Biochemist: What surface does the binder cover on this target, a phasin domain-containing protein from Methylobacterium?

Structural biologist: A helical, largely hydrophobic stretch rich in methionine and phenylalanine. Every structure and effect we discuss is a prediction, with no binding measurements behind it.

Biochemist: The target sequence is: MTFQPFDKIPAFDKIPAFDKSGFDSAMKSVSLVARTNQTVGTEMADFTKQSFEHGTATMKKLSEAKTPQSAMEIQAEFMKASYERMVAQAKLVGGLYAELAKEIGKPLEGLTKIKLPATN

The starting design, a 72-residue minibinder, is: SKSIPELGREYLSEFREAVRKGEKWVLPFVLEFEVGLYPFYVSAALGGDEEAVEEAEELMEEAREIREELLS

Backbone model:
Amino acid sequence: MTFQPFDKIPAFDKIPAFDKSGFDSAMKSVSLVARTNQTVGTEMADFTKQSFEHGTATMKKLSEAKTPQSAMEIQAEFMKASYERMVAQAKLVGGLYAELAKEIGKPLEGLTKIKLPATN
Amino acid sequence: SKSIPELGREYLSEFREAVRKGEKWVLPFVLEFEVGLYPFYVSAALGGDEEAVEEAEELMEEAREIREELLS
Repeated sequence: MTFQPFDKIPAFDKIPAFDKSGFDSAMKSVSLVARTNQTVGTEMADFTKQSFEHGTATMKKLSEAKTPQSAMEIQAEFMKASYERMVAQAKLVGGLYAELAKEIGKPLEGLTKIKLPATN
Repeated sequence: SKSIPELGREYLSEFREAVRKGEKWVLPFVLEFEVGLYPFYVSAALGGDEEAVEEAEELMEEAREIREELLS
């Protein structure tokens, strides 16, 4: 017991209703948030990389265009593709956080329904 | 293989070359670069990577300077 940090924080010993069940639920929620943020972070970094590569490739195509009409078509396709990728990314990220919100809500509902006989 | 800040600096170098040539046609690409960089900024912030956040902010600032020069 001499190496346990909890011996140095006596305020936690004065909360007898704070048990392992509530702690485990809170830690699951923290874990779910961390996993979701990691996935979102990976998707966001990938989006930037793809955007830079798409932009540099398009600028090269534009610099080699031989006609004003071809240049306008290249720019129009670039803008449309960029917009569509942004919308798709927003939907993907929004869906990830919407799913997180549902998963976090399940542990909270369990806490509010602890007094009811629940499924196992 | 190249990190996002490395790719970003190469892309900014192309913008600066175009500015020196007086080529204002790159403006939409500078705007898209600024928008596209924001997800990397968010990714770095979510990961707690302060160095990457600072790199993203530097890239954003340089892009803003280029945009303002193109509009002047």

What happens with arginine in place of the binder's Trp25?

Structural biologist: Trp25, in the second helix, rests against the target's Met59 and Leu62. The mutant is a better predicted binder and becomes the working design. Arg25 lies against target Ala71 and Gln75, with a backbone hydrogen bond to the latter, while binder Pro28 and Glu32 gain contacts. A long, flexible side chain may suit this more polar spot.

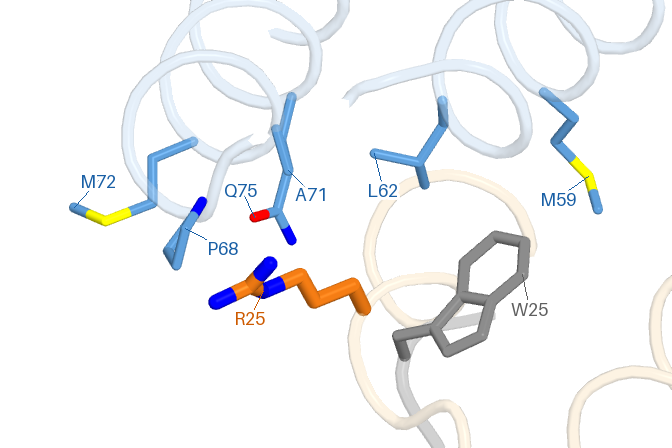
Arginine in place of Trp25 near target Met59, Leu62, Ala71 and Gln75, with the old side chain gray, the new one orange and target residues blue. The close-ups each come from a single predicted structure, whose polar contacts are dashed; a bond that most other predictions lack is treated as absent in the text.

Biochemist: And alanine in place of Glu14?

Structural biologist: Glu14, in the first helix, only grazes the target's Thr56 and Met59. This mutant is expected to be a weaker binder than the working design. Ala14 packs against Met59, so the contacts leave the decline unexplained.

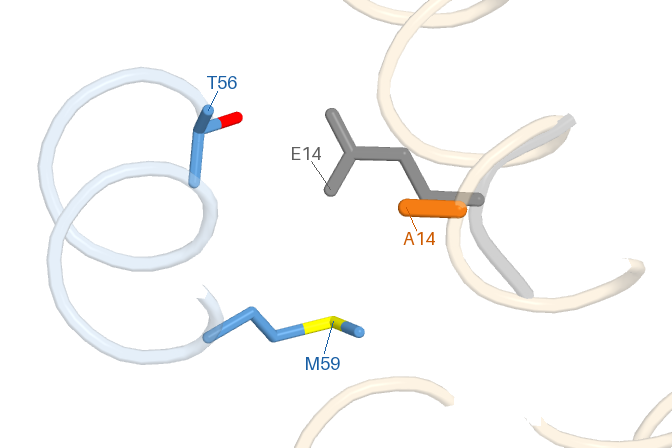
Alanine in place of Glu14, with target Thr56 and Met59.

Biochemist: What about asparagine in place of Arg25?

Structural biologist: Arg25 holds the target's Ala71 and Gln75. The swap gives a far poorer predicted binder, with no reliable placement on the target. Asparagine probably lacks the reach and packing surface of arginine or tryptophan.

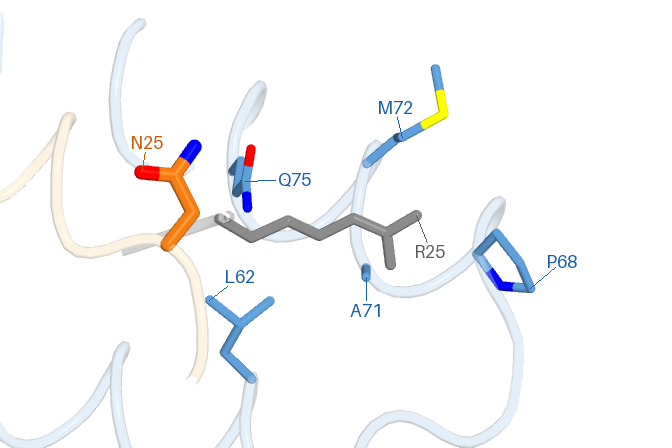
Asparagine in place of Arg25, with target Leu62, Ala71 and Gln75.

Biochemist: How does serine in place of Tyr11 fare?

Structural biologist: Tyr11 covers the target's Phe52, Gly55 and Met59 and hydrogen-bonds to the Gly55 backbone. With serine, the design is expected to be a much weaker binder. Its position on the target becomes uncertain, presumably because a hydroxyl alone cannot fill the ring's space.

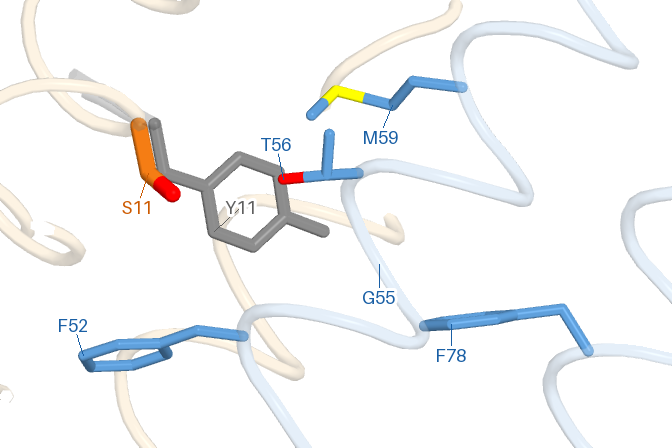
Serine in place of Tyr11, with target Phe52, Gly55 and Met59.

Biochemist: Valine in place of Leu7?

Structural biologist: Leu7 leans on the target's Lys49. The mutant is a poorer predicted binder. Val7 touches target Phe52 instead; its shorter reach, or its lower preference for helices, may be the cost.

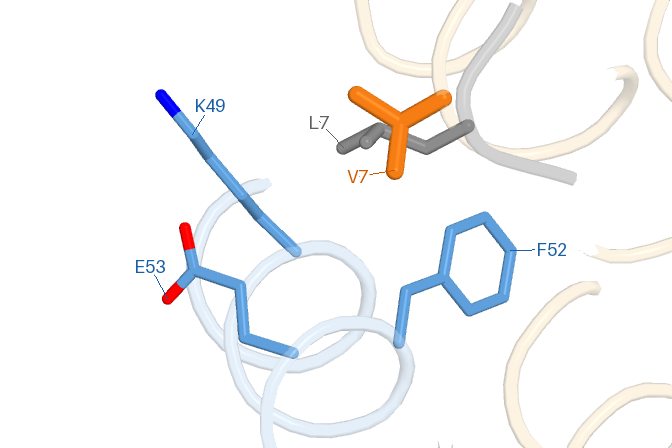
Valine in place of Leu7, with target Lys49 and Phe52.

Biochemist: What does glutamate in place of Phe40 do?

Structural biologist: Phe40 packs against the target's Thr48 and makes a backbone hydrogen bond to it. A far poorer predicted binder results, and no trustworthy complex emerges. Partly burying a charge here is probably costly.

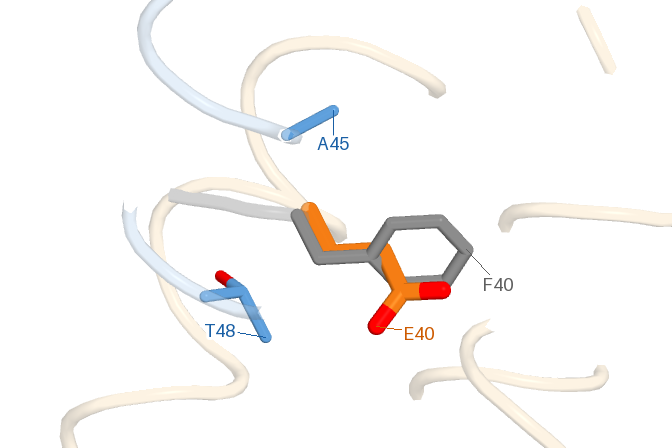
Glutamate in place of Phe40, laid onto the earlier design's pose, with target Ala45 and Thr48.

Biochemist: And alanine in place of Pro39?

Structural biologist: Pro39 sits against the target's Met44 and Phe47. This mutant is expected to be a stronger binder, so it becomes the working design, keeping Arg25. Ala39 retains the same partners, while binder Tyr11 shifts to hydrogen-bond with target Thr56 and the Phe52 backbone. Alanine may steady the helix by supplying the backbone NH that proline lacks.

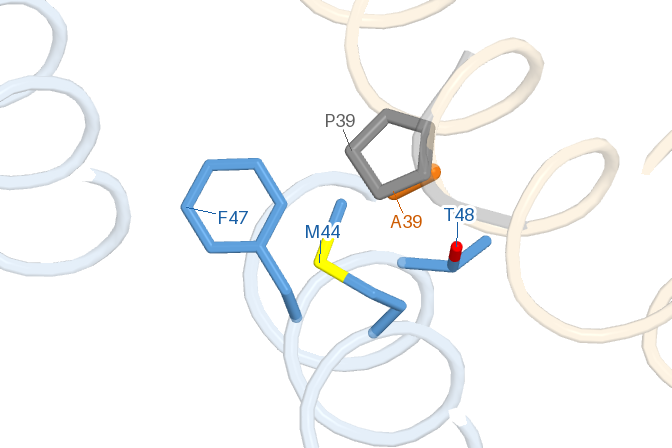
Alanine in place of Pro39, with target Met44 and Phe47.

Biochemist: What about glutamine in place of Phe40?

Structural biologist: Phe40 still has its packing and backbone bond with target Thr48. The mutant is a much poorer predicted binder. Gln40 keeps the bond but loses the packing. Since glutamine is neutral, the trouble here may be long polar side chains generally.

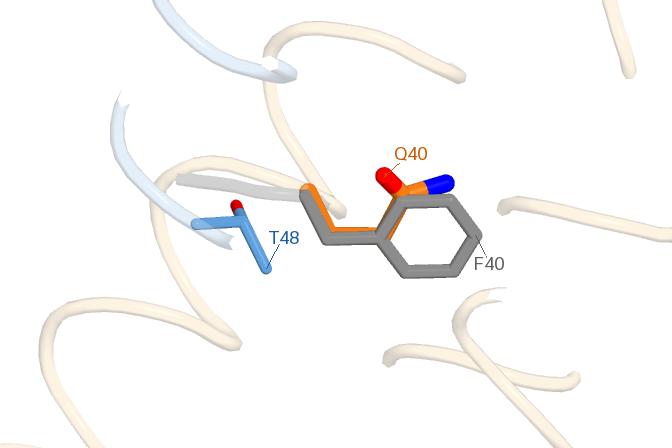
Glutamine in place of Phe40, with target Thr48.

Biochemist: Aspartate in place of Glu32?

Structural biologist: Glu32 packs against the target's Ser51 and Phe78, hydrogen-bonds to its His54 and Ser82, and forms a salt bridge with its Arg85. The swap yields a better predicted binder and joins Arg25 and Ala39 in the working design. Of those partners, Asp32 keeps only Phe78 and Ser82. Binder Tyr11 returns to target Gly55 and Met59, and Arg25 regains its backbone bond to target Gln75. Perhaps the shorter acid lets the helices settle better, though its own contacts don't explain the gain.

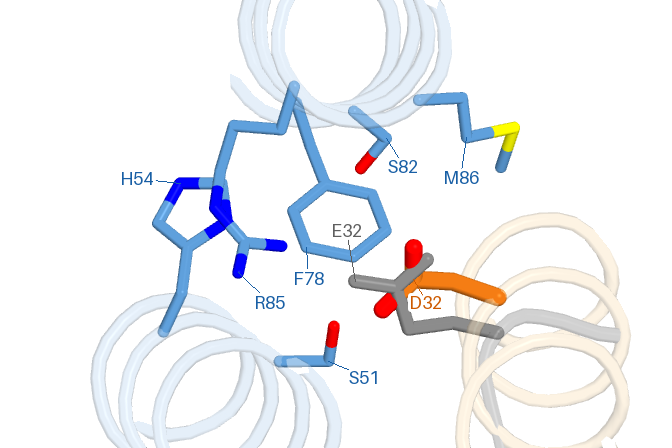
Aspartate in place of Glu32, with target Ser51, His54, Phe78, Ser82 and Arg85.

Biochemist: How about alanine in place of Gly8?

Structural biologist: Gly8 just brushes the target's Phe52. The mutant is about as good a predicted binder, and the working design stands. Ala8 packs against Phe52, but the extra methyl apparently adds little.

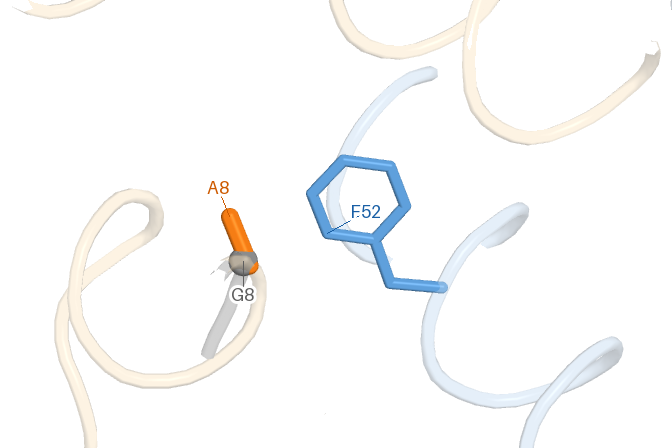
Alanine in place of Gly8, with target Phe52.

Biochemist: And isoleucine in place of Ala39?

Structural biologist: Ala39 nestles against the target's Met44 and Phe47. With isoleucine, the design is expected to be a far weaker binder. Ile39 touches the same residues, but binder Val35 loses target Phe47 and binder Leu46 loses target Val40. The branched bulk probably props the helix away from the surface.

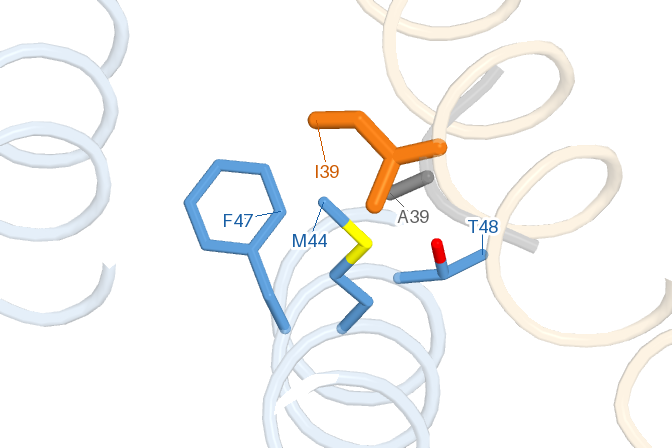
Isoleucine in place of Ala39, with target Met44 and Phe47.

Biochemist: What happens with alanine in place of Phe40?

Structural biologist: The phenylalanine lies on target Thr48, with a backbone bond to it. This mutant is a comparable predicted binder and is not carried forward. Ala40 keeps both packing and bond. The ring thus seems dispensable, and the glutamate and glutamine results more likely reflect their polar ends.

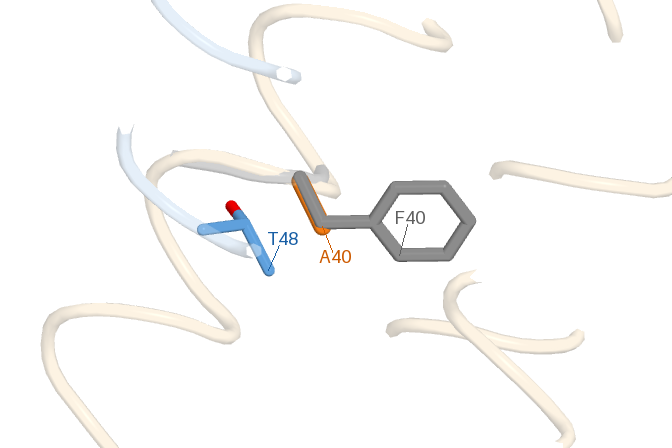
Alanine in place of Phe40, with target Thr48.

Biochemist: Alanine in place of Ser43?

Structural biologist: Ser43 fits against the target's Gly41, Met44 and Ala45, hydrogen-bonding to the Gly41 backbone. The mutant is expected to be about as strong a binder, so serine stays. Ala43 keeps the packing without the bond, suggesting that a close fit matters more than the hydroxyl.

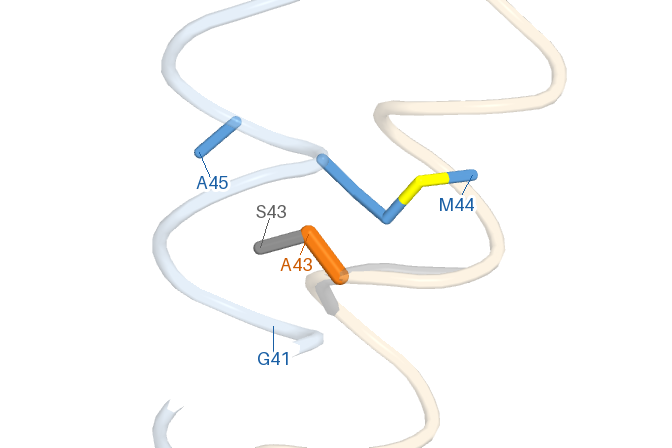
Alanine in place of Ser43, with target Gly41, Met44 and Ala45.

Biochemist: What about tyrosine in place of Val35?

Structural biologist: Val35 contacts the target's Phe47 and Met86. The result is neither a better nor a poorer predicted binder, and valine remains. Tyr35 meets the same residues, so there seems to be room for a ring but little reward.

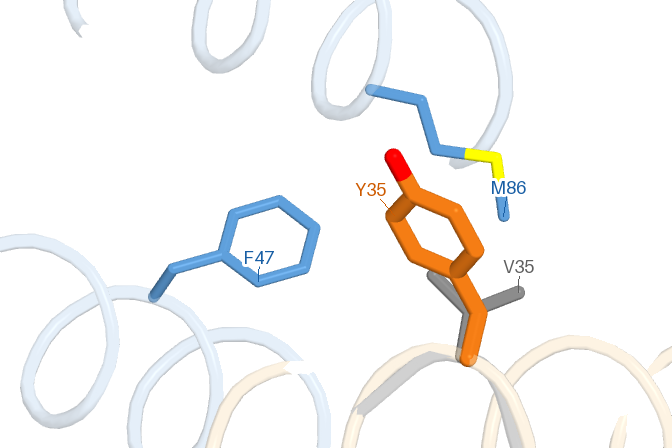
Tyrosine in place of Val35, with target Phe47 and Met86.

Biochemist: And glutamine in place of Arg25?

Structural biologist: Arg25 now lies along the target's Leu62 and Ala71, with its backbone bond to Gln75. Glutamine makes a much poorer predicted binder. Gln25 scarcely reaches Leu62 and Gln75, and binder Pro28 loses Gln75 too. As with asparagine, the side chain is probably too small.

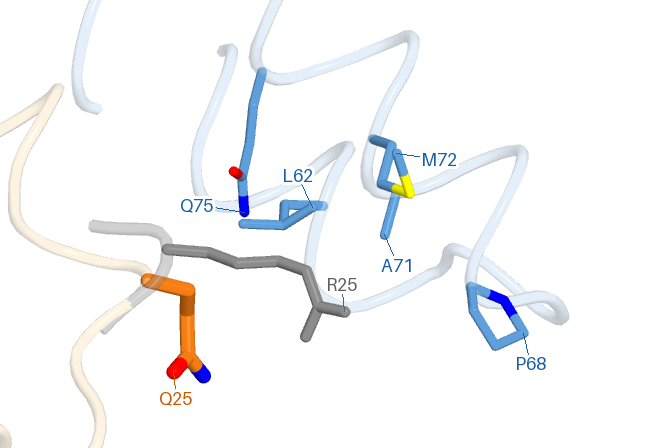
Glutamine in place of Arg25, with target Leu62, Ala71 and Gln75.

Biochemist: How does proline in place of Phe29 fare?

Structural biologist: Phe29 sits among the target's Gly55, Thr58, Met59, Leu62 and Phe78. The mutant is expected to be a much weaker binder. Pro29 misses Leu62 and Phe78, and binder Tyr11 loses Gly55 and Met59. Proline likely underfills this hydrophobic patch and may distort the helix.

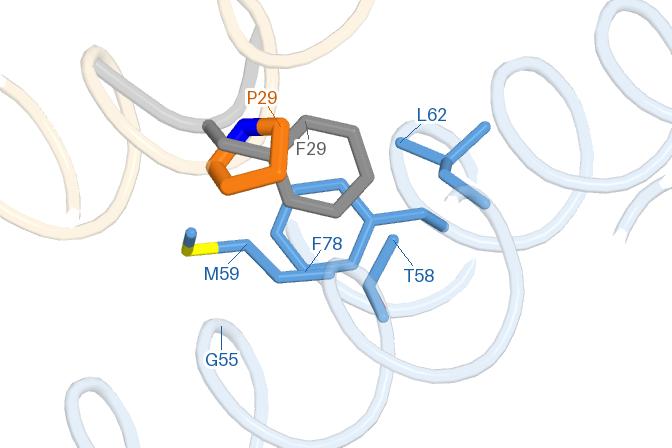
Proline in place of Phe29, with target Gly55, Thr58, Met59, Leu62 and Phe78.

Biochemist: And lysine in place of Phe29?

Structural biologist: The ring spans that same target patch, from Gly55 across to Phe78. This mutant is a far poorer predicted binder, with no dependable binding arrangement. Lysine probably brings a charge into greasy surroundings while sacrificing the ring's broad packing.

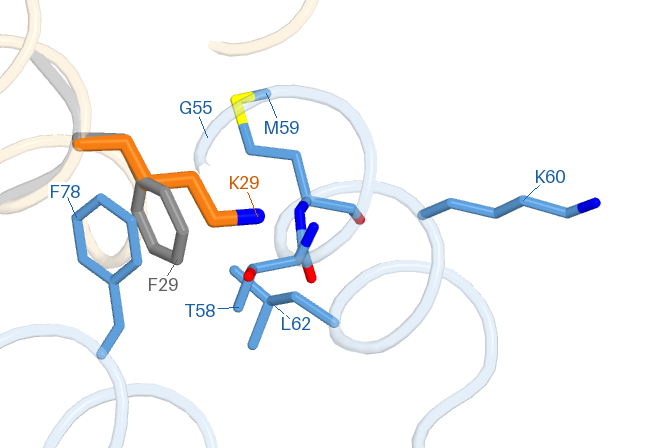
Lysine in place of Phe29, laid onto the earlier design's pose, with target Thr58, Met59, Leu62 and Phe78.

Biochemist: Which design comes out best overall?

Structural biologist: The one with arginine in place of Trp25, aspartate in place of Glu32 and alanine in place of Pro39. It is a far better predicted binder than the start, with a confidently modelled interface.

Its sequence is: SKSIPELGREYLSEFREAVRKGEKRVLPFVLDFEVGLYAFYVSAALGGDEEAVEEAEELMEEAREIREELLS

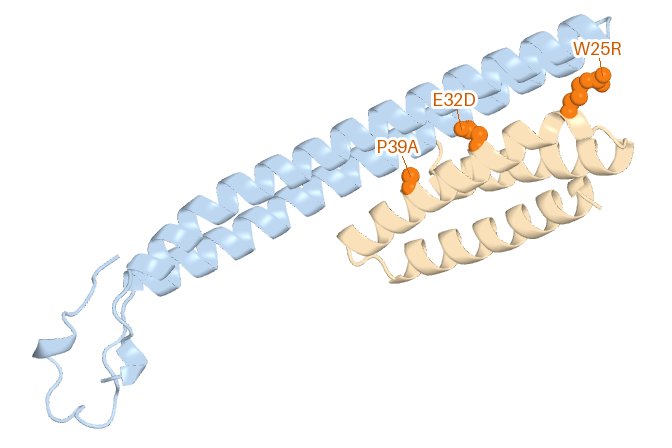
The final complex, with the target pale blue, the binder pale orange and the side chains that differ from the start as orange spheres.

Biochemist: So what does this target want from a binder?

Structural biologist: The predictions favor aromatic rings at binder positions 11 and 29, covering the target's Phe52, Met59, Leu62 and Phe78. They favor arginine at 25, reaching target Ala71 and Gln75, and a short acid at 32, beside target Ser82. Position 39 does best with alanine against target Met44 and Phe47, and 40 with a nonpolar residue, large or small, on target Thr48. Leu7 and Glu14 are worth keeping, while 8, 35 and 43 allow some latitude. The things to avoid are small amides at 25, serine at 11, proline or lysine at 29, branched bulk at 39 and long polar side chains at 40.